# Fitting an antibody to a PTS sugar transporter subunit IIB

Glycine, serine and threonine offer a binder little to wrap around, and at this site they lie among greasy and charged side chains. An antibody Fv has to accommodate all of them on its target, PTS sugar transporter subunit IIB from Mediterraneibacter.

Target sequence: MQGRPVKILIACGSGIATSTLAAQGVREICEERGIEAVIQKSNMSEVMSKASQVDIVFTTNMYREELPVPLMSVTALITGIGEEAVKKKCGDLLEEVASKI

Starting Fv: VH: DVQLQESGPSLVKPSQTLSLTCSVTGDSITLGFWSWIRKFPGNRLEYMGYVLRKGRKGYNPSLKSRISITRDTSKNQYYLDLNSVTTEDTATYYCANLEYGYWGQGTLVTVSA VL: DIVLTQSPATLSVTPGNSVSLSCRASQSVHDDLHWYQQKSHESPRLLIKAASTLASGIPSRFSGSGSGTDFTLSINSVETEDFGMYFCQQSYDVNFTFGGGTKLEIK

A model of the two together, with the target as the first chain:
């Protein structure tokens, strides 16, 4: 199906557990969808420089700059509010990205 | 003001289950990140795991077969169950919300025959 | 597991002097490194989050620096209330880990 693992960047502002929990949530979605992925984390200031090295960026903060790859908020994976809708959207986007690599 | 308070037995026999309660006042546990951490003799801290809203939880792999963290939002409490304890489980146990730096006062649990 | 190694194990200082405490990670944890203080018979108290951000209510004599694998907690002009244990903690990986601690004691 996919030729290589999807390269995922998880970007968060600050917080002791937020980026770690977001990464865990995305990893679980990948596992449920059968998507191989490699996940790395960064702070928000590094997003632009690292975006060219990955296939997709997920954030838990507002990011307004255009990126060369798809960008999606996954804040709902932390708060639980609207989580099922975000899980579906996240998984669908990951499947789309995986089909193009 | 948010306060966390551990309660439970101070002495547990080997092979039994260690069960602790964290009572939270000043905030609802319905939302947020609620953890258990323990400190062994010699000042080594070990993160044990967490429970989050909607039953999302995560456990330290070294404990995964023995640990359960659950919650009861109607009592505003969350719980630690650690099965099959040995003397190596003797420690001070803390409940905590690490996102905001809230910790209980800690409770010493001794595992001894 | 990501191992955090703190040095020195014990640091003796005369109040009024400044000190630096080291935390080294076995792999990069980026900025996801936090510092706690624990005094005798007390619970840990968050001092610094995300390597360098001072936690609410913490005196400005505390500061943190570093990224990746090497981190430093600095205390300018140590006060008598600062004696106790200091721990670093990483949250880069979901299996959070703590350093072994540094004891800050009166010289």
């Amino acid at each position: 199906m996919q030729g290589r693992p999807v390269k995922i960047l998880i970007a968060c502002g600050s917080g002791i557990a937020t980026s770690t929990l977001a990464a865990q949530g995305v990893r679980e979605i990948c596992e449920e969808r059968g998507i191989e992925a490699v996940i790395q984390k960064s702070n928000m200031s590094e997003v632009m420089s690292k975006a060219s090295q990955v296939d997709i960026v997920f954030t838990t903060n507002m990011y307004r700059e255009e990126l060369p790859v798809p960008l999606m908020s996954v804040t709902a994976l932390i708060t639980g509010i609207g989580e099922e809708a975000v899980k579906k959207k996240c998984g669908d986007l990951l499947e789309e990205v995986a089909s193009k690599i | 003001d948010v306060q966390l308070q551990e309660s439970g037995p101070s002495l547990v026999k080997p092979s039994q289950t260690l069960s602790l309660t964290c009572s939270v006042t000043g905030d609802s546990i319905t939302l947020g990140f609620w953890s258990w951490i323990r400190k062994f003799p010699g000042n080594r801290l070990e993160y044990m795991g967490y429970v989050l809203r909607k039953g999302r939880k995560g456990y330290n792999p070294s404990l995964k077969s023995r640990i359960s963290i659950t919650r009861d939002t109607s009592k505003n409490q969350y719980y630690l169950d650690l099965n099959s304890v040995t003397t190596e489980d003797t420690a001070t146990y803390y409940c905590a919300n690490l996102e905001y730096g809230y910790w209980g006062q800690g409770t010493l649990v001794t595992v001894s025959a | 597991d990501i191992v955090l190694t703190q040095s020195p194990a014990t640091l003796s200082v005369t109040p009024g002097n400044s000190v630096s405490l080291s935390c080294r990670a076995s792999q990069s944890v980026h900025d996801d490194l936090h510092w706690y203080q624990q005094k005798s018979h007390e619970s840990p108290r968050l001092l610094i989050k995300a390597a360098s951000t001072l936690a609410s209510g913490i005196p400005s004599r505390f500061s943190g620096s570093g990224s990746g694998t090497d981190f430093t907690l600095s205390i300018n002009s140590v006060e008598t209330e600062d004696f106790g244990m200091y721990f670093c903690q990483q949250s880069y990986d979901v299996n959070f880990t703590f350093g072994g601690g540094t004891k800050l004691e009166i010289k």

All structures here are modeled, and every binding outcome is a prediction drawn from them, not a measurement. H: and L: mark the antibody's heavy and light chains, each numbered sequentially, and unprefixed residues are the target's. Each variant is built on and compared with the template, the best design so far.

## 1. What happens with H:R53→F, H:R56→I and L:H34→D?

Predicted affinity decreases. In the template, CDR-H2's H:R53 rests on G80 and H:R56 hydrogen-bonds to the L77 backbone, while L:H34 lies against I16. Isoleucine cannot make that bond, and aspartate is a poor neighbor for I16. Either could matter, but the variant has no reliable pose to check.

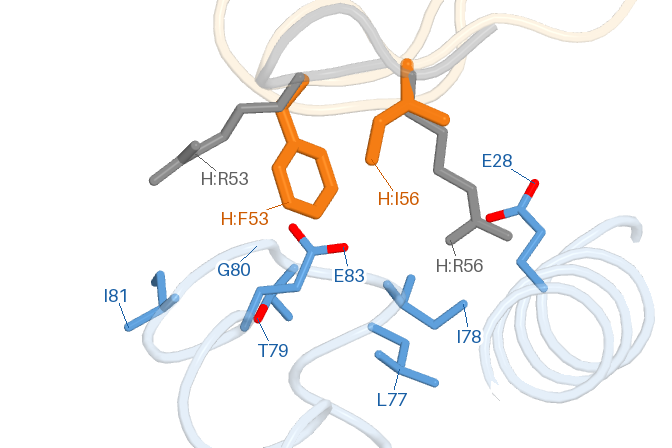
H:R56→I and H:R53→F overlaid on the earlier pose near L77, G80 and E83, with old side chains gray, new ones orange and target residues blue. Each close-up shows one of several predicted models, with close polar atoms joined by dashes; some don't hold up in repeat predictions, and the text doesn't count them.

## 2. How do L:H30→Y and L:Q89→L fare?

The pair is expected to hurt. H30 of the light chain's first CDR touches S42 and hydrogen-bonds to E46, whereas L:Q89 only grazes I16. Neither replacement keeps a stable contact, so the lost bond is a plausible cost.

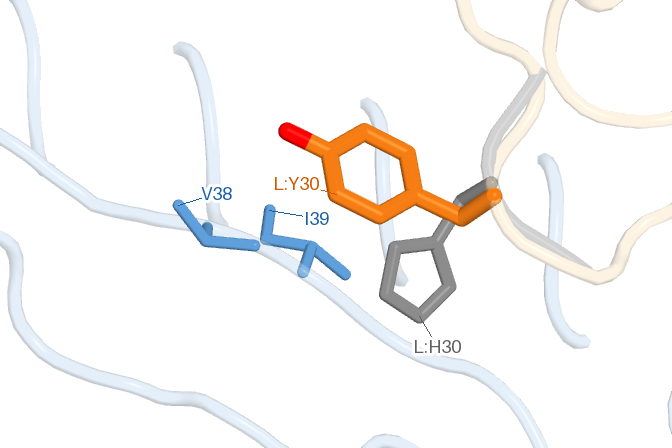
L:H30→Y near V38 and I39, with the old binder overlaid on the new pose.

## 3. What comes of H:E99→W with L:V94→Y?

They are computed to be strongly unfavorable, and no dependable pose emerges. H:E99, in CDR-H3, hydrogen-bonds to T18 and the A17 backbone, and L:V94 sits on T20. Tryptophan removes the carboxylate, and both rings may crowd the site.

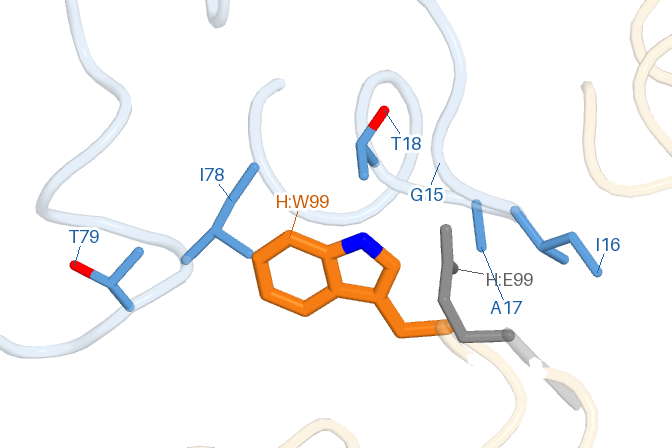
H:E99→W beside G15, I16, A17 and T18.

## 4. What about H:E99→D with L:A55→L?

Predicted affinity increases, and this variant becomes the template. H:D99 hydrogen-bonds to the backbone of I16, A17 and T18 and to the T18 side chain, although L:S91 loses its hold on I16.

These target residues begin a helix, where exposed backbone NH groups welcome a negative charge. The shorter acid probably fits them better. L:55 makes no lasting contact before or after, but its contribution is not tested separately.

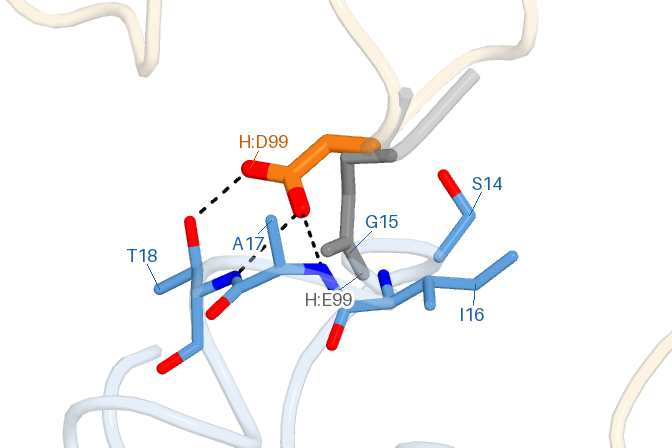
H:E99→D against S14 through T18, with the old binder overlaid on the new pose.

## 5. Where do L:S91→D and L:F96→Y lead?

Predicted affinity falls sharply, with no trustworthy pose. In CDR-L3, L:S91 bonds through its backbone to T20 and K41, and L:F96 covers A17 and T20. A new charge or hydroxyl may be hard to accommodate so close to the helix.

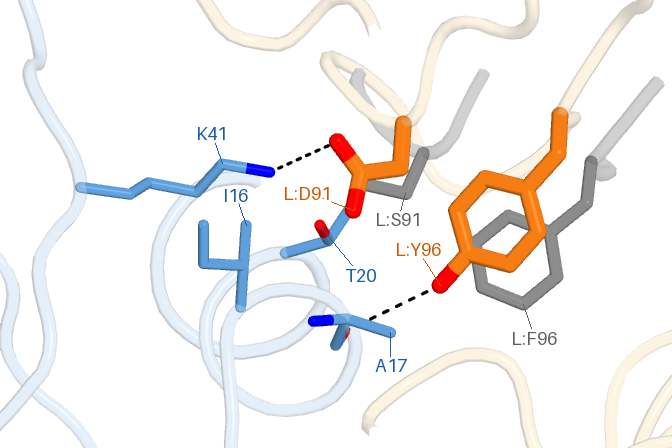
L:S91→D and L:F96→Y near I16, A17, T20 and K41.

## 6. What is the effect of H:F33→L, H:L52→Y and H:Y100→K?

Predicted affinity is essentially unchanged, so the template stays. H:Y52 packs against I78 and T79, where leucine hardly reached, and H:Y50 gains L21. Meanwhile H:L33 keeps A17 and L21 but loses T18, and H:K100 gives up S14. Gains and losses may cancel.

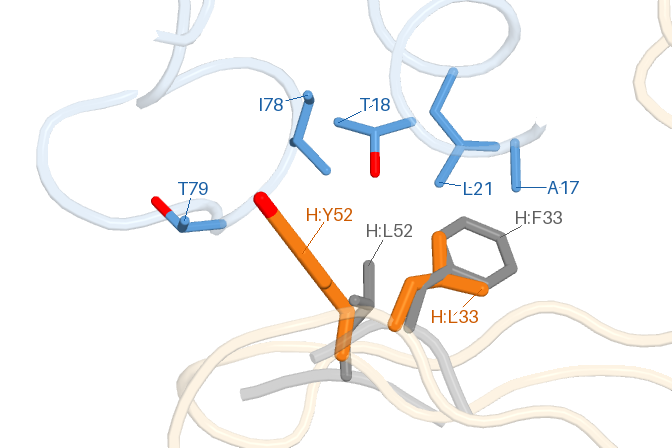
H:F33→L and H:L52→Y among A17, T18, L21, I78 and T79.

## 7. And H:L52→Y with H:G55→I and H:L98→S?

This combination is expected to help and becomes the template. H:Y52 spans T18, L21, I78 and T79, and H:I55 reaches G80, which glycine did not. H:S98 only brushes I16 and A17, as leucine did, while neighboring H:D99 gains a backbone-to-backbone bond with I16. Fuller CDR-H2 packing is a reasonable explanation, though the changes share the credit.

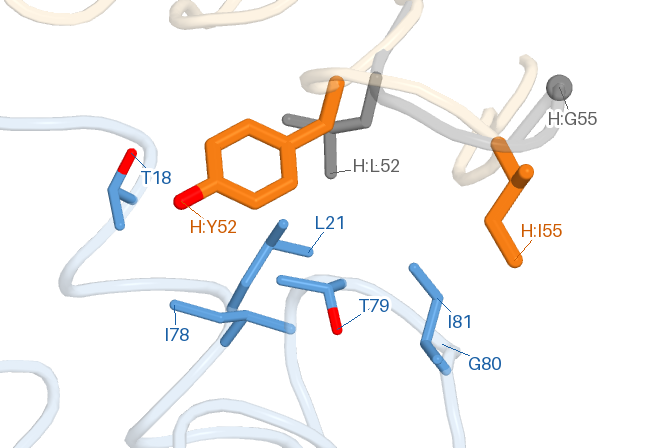
H:L52→Y and H:G55→I near L21, I78, T79 and G80.

## 8. How does the site respond to H:S98→W and L:S91→W?

The pair is computed to be highly unfavorable, and the model finds no convincing pose. H:S98 skims I16 and A17, and the L:S91 backbone bonds to T20. Both serines flank the helix, where there may be no room for an indole.

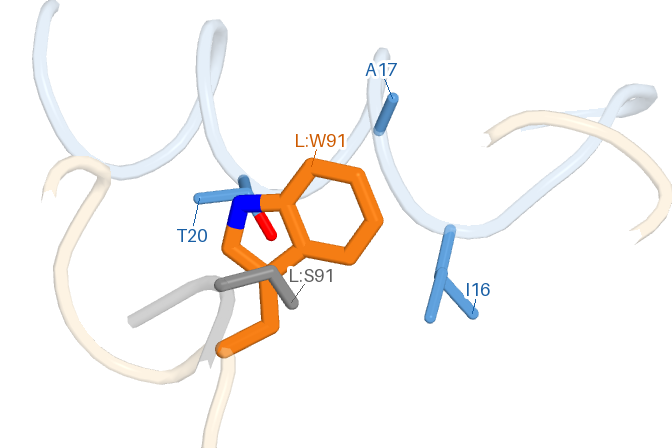
L:S91→W near I16, A17 and T20.

## 9. What follows from H:S98→R, H:D99→Y and L:F96→L?

A large drop in affinity is predicted, again without a settled pose. The changes remove the carboxylate at the helix start, put a positive charge next door and take away the ring covering A17 and T20. Their costs cannot be separated.

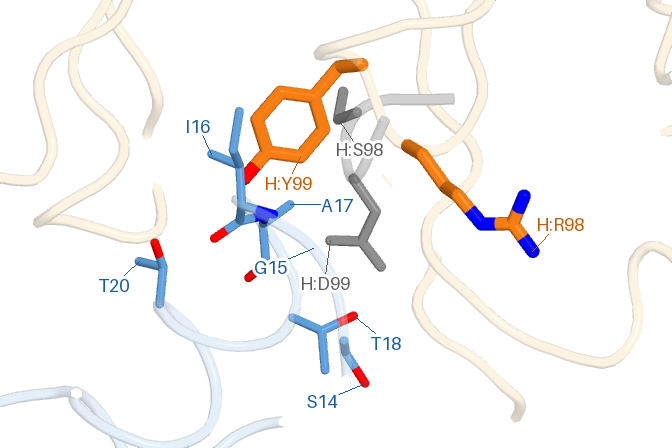
H:D99→Y and H:S98→R overlaid on the earlier pose beside S14 through T18.

## 10. What does H:R53→N do alone?

It is computed to be favorable and joins the template. Arginine here only skirts T75 and T79, whereas the compact amide hydrogen-bonds to the T79 backbone. H:F33 also gains I78. These gains apparently outweigh H:Y52 leaving T18 and L21, and H:R56 losing its packing on I78.

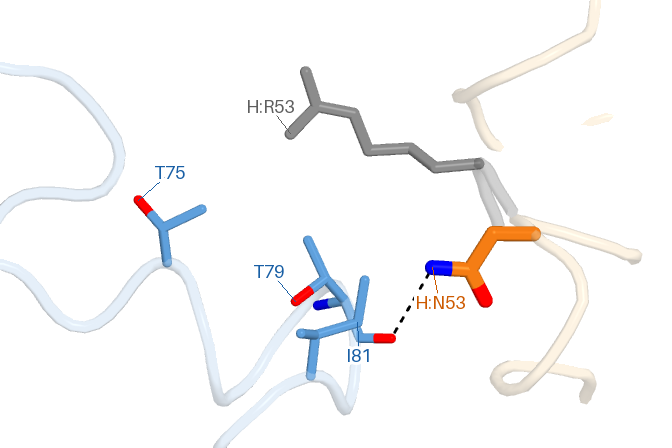
H:R53→N near T75, T79 and I81.

## 11. What if the only change is H:D99→S?

Predicted affinity decreases steeply. Serine makes only glancing contact with S14, G15 and I16, and the aspartate's bonds to the helix start disappear. Being small and polar is evidently not enough here.

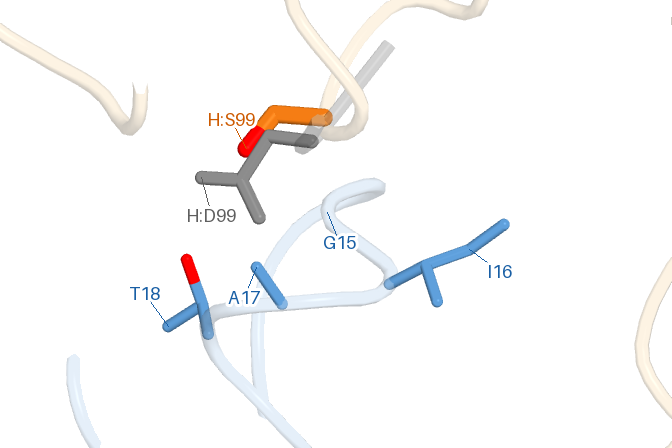
H:D99→S beside G15, I16, A17 and T18.

## 12. How does H:Y100→F compare?

It is expected to hurt. Tyrosine lies on S14 and G15, but phenylalanine settles on I16, and H:D99 loses its bonds to the I16 and A17 backbone. The greasier ring may pull CDR-H3 out of position.

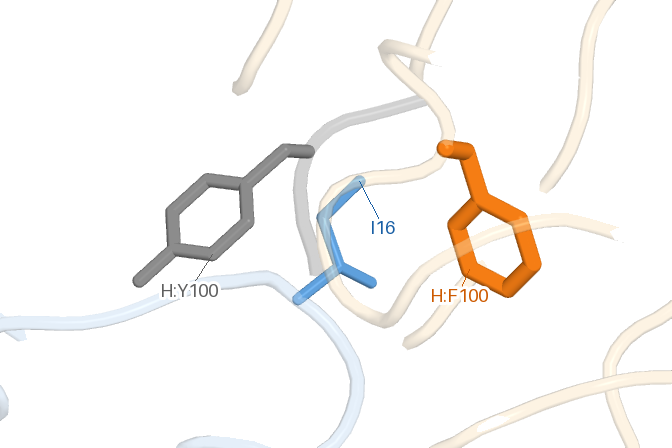
H:Y100→F near I16, with the old binder overlaid on the new pose.

## 13. What happens with H:D99→T?

The change is computed to be very unfavorable. Like serine, threonine merely brushes S14 through I16, and framework residue L:K49 also loses its bond to the S14 backbone. A neutral hydroxyl seems unable to replace a carboxylate that accepts hydrogen bonds along the helix start.

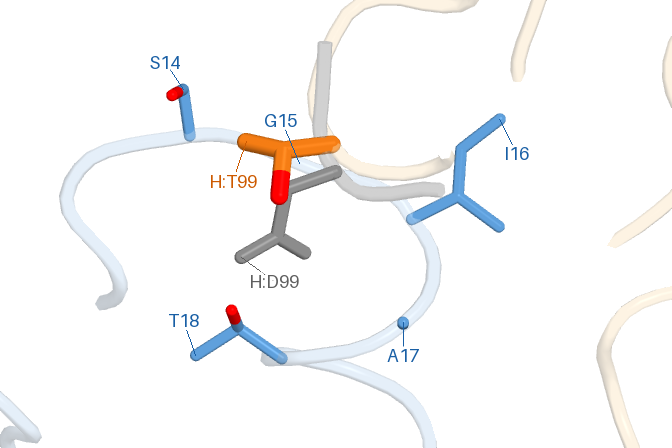
H:D99→T beside S14 through T18.

## 14. How do H:D99→H and L:F96→T turn out?

They are expected to hurt badly. Histidine touches S14 and bonds to the G15 backbone, but lacks the aspartate's bonds to I16, A17 and T18. L:T96 loses the packing on A17 and T20, so both sides of the grip on the helix probably suffer.

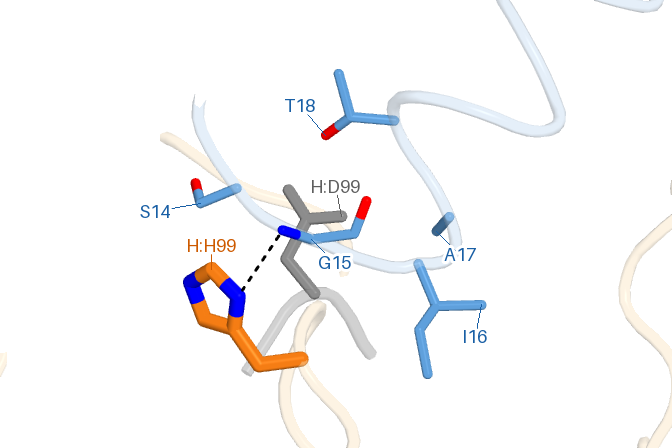
H:D99→H beside S14 through T18.

## 15. What results from H:N53→D with H:S98→D?

Predicted affinity drops markedly. H:D53 loses the bond to the T79 backbone, perhaps because it lacks asparagine's hydrogen-bond donor, and H:I55 leaves G80. H:D98 contacts I16 and A17 as faintly as serine does, while adding a charge that may repel H:D99.

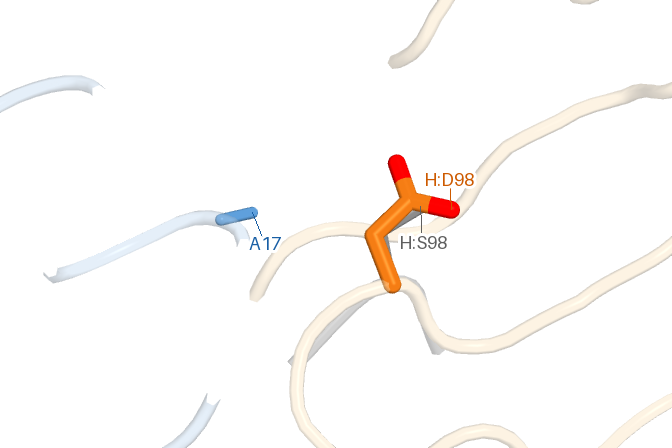
H:S98→D near A17.

## 16. What does H:Y50→L bring?

A much lower affinity is predicted. H:Y50 only grazes L21, leucine makes no stable contact, and L:D32 stops packing on K41. These small shifts do not explain so large an effect. The tyrosine may support neighboring loops.

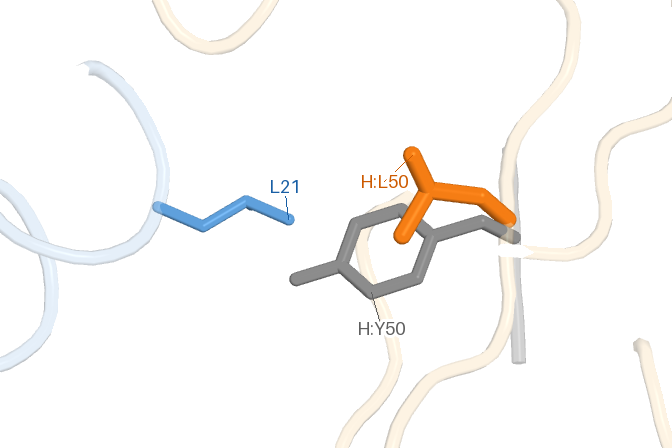
H:Y50→L near L21, with the old binder overlaid on the new pose.

## 17. And what of H:Y100→N?

It is computed to be about neutral, and the template stays. Asparagine gives up the packing on S14 and G15, which therefore seems dispensable. Lysine was also tolerated here alongside other changes, suggesting that phenylalanine's cost comes from where its ring settles.

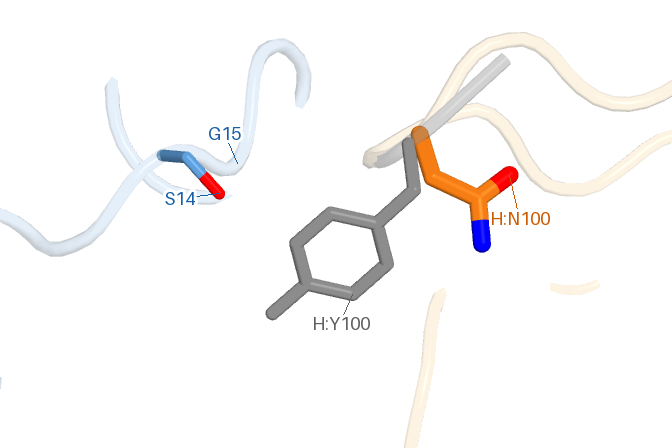
H:Y100→N near S14 and G15.

## What this target wants

The best design is variant 10, with a confidently modeled interface and far higher predicted affinity than the start. It carries H:L52→Y, H:R53→N, H:G55→I, H:L98→S, H:E99→D and L:A55→L.

Final Fv: VH: DVQLQESGPSLVKPSQTLSLTCSVTGDSITLGFWSWIRKFPGNRLEYMGYVYNKIRKGYNPSLKSRISITRDTSKNQYYLDLNSVTTEDTATYYCANSDYGYWGQGTLVTVSA VL: DIVLTQSPATLSVTPGNSVSLSCRASQSVHDDLHWYQQKSHESPRLLIKAASTLLSGIPSRFSGSGSGTDFTLSINSVETEDFGMYFCQQSYDVNFTFGGGTKLEIK

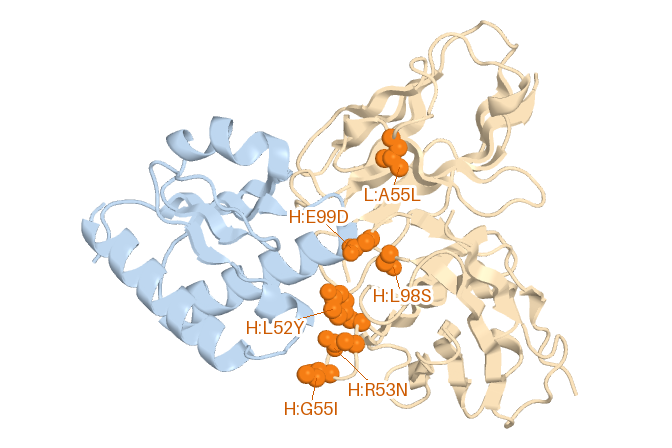
The final complex, with the target pale blue, the binder pale orange and side chains that differ from the start as orange spheres.

Above all, the predictions favor an acid at H:99, preferably aspartate, facing the backbone of I16 through T18. Around it, the model places H:F33 and L:F96 on the helix, and L:H34 and L:K49 on I16.

Along L77 through I81, the favored design combines packing from H:Y52 and H:I55 with backbone hydrogen bonds from H:N53 and H:R56. Salt bridges join H:R56 to E83 and L:D32 to K41.

The predictions argue against removing the H:99 carboxylate, swapping H:Y50 for leucine or putting phenylalanine at H:100, where asparagine is tolerated. They also discourage bulky or charged residues at H:98 and L:91, and replacing L:F96, although those changes appear only in combinations.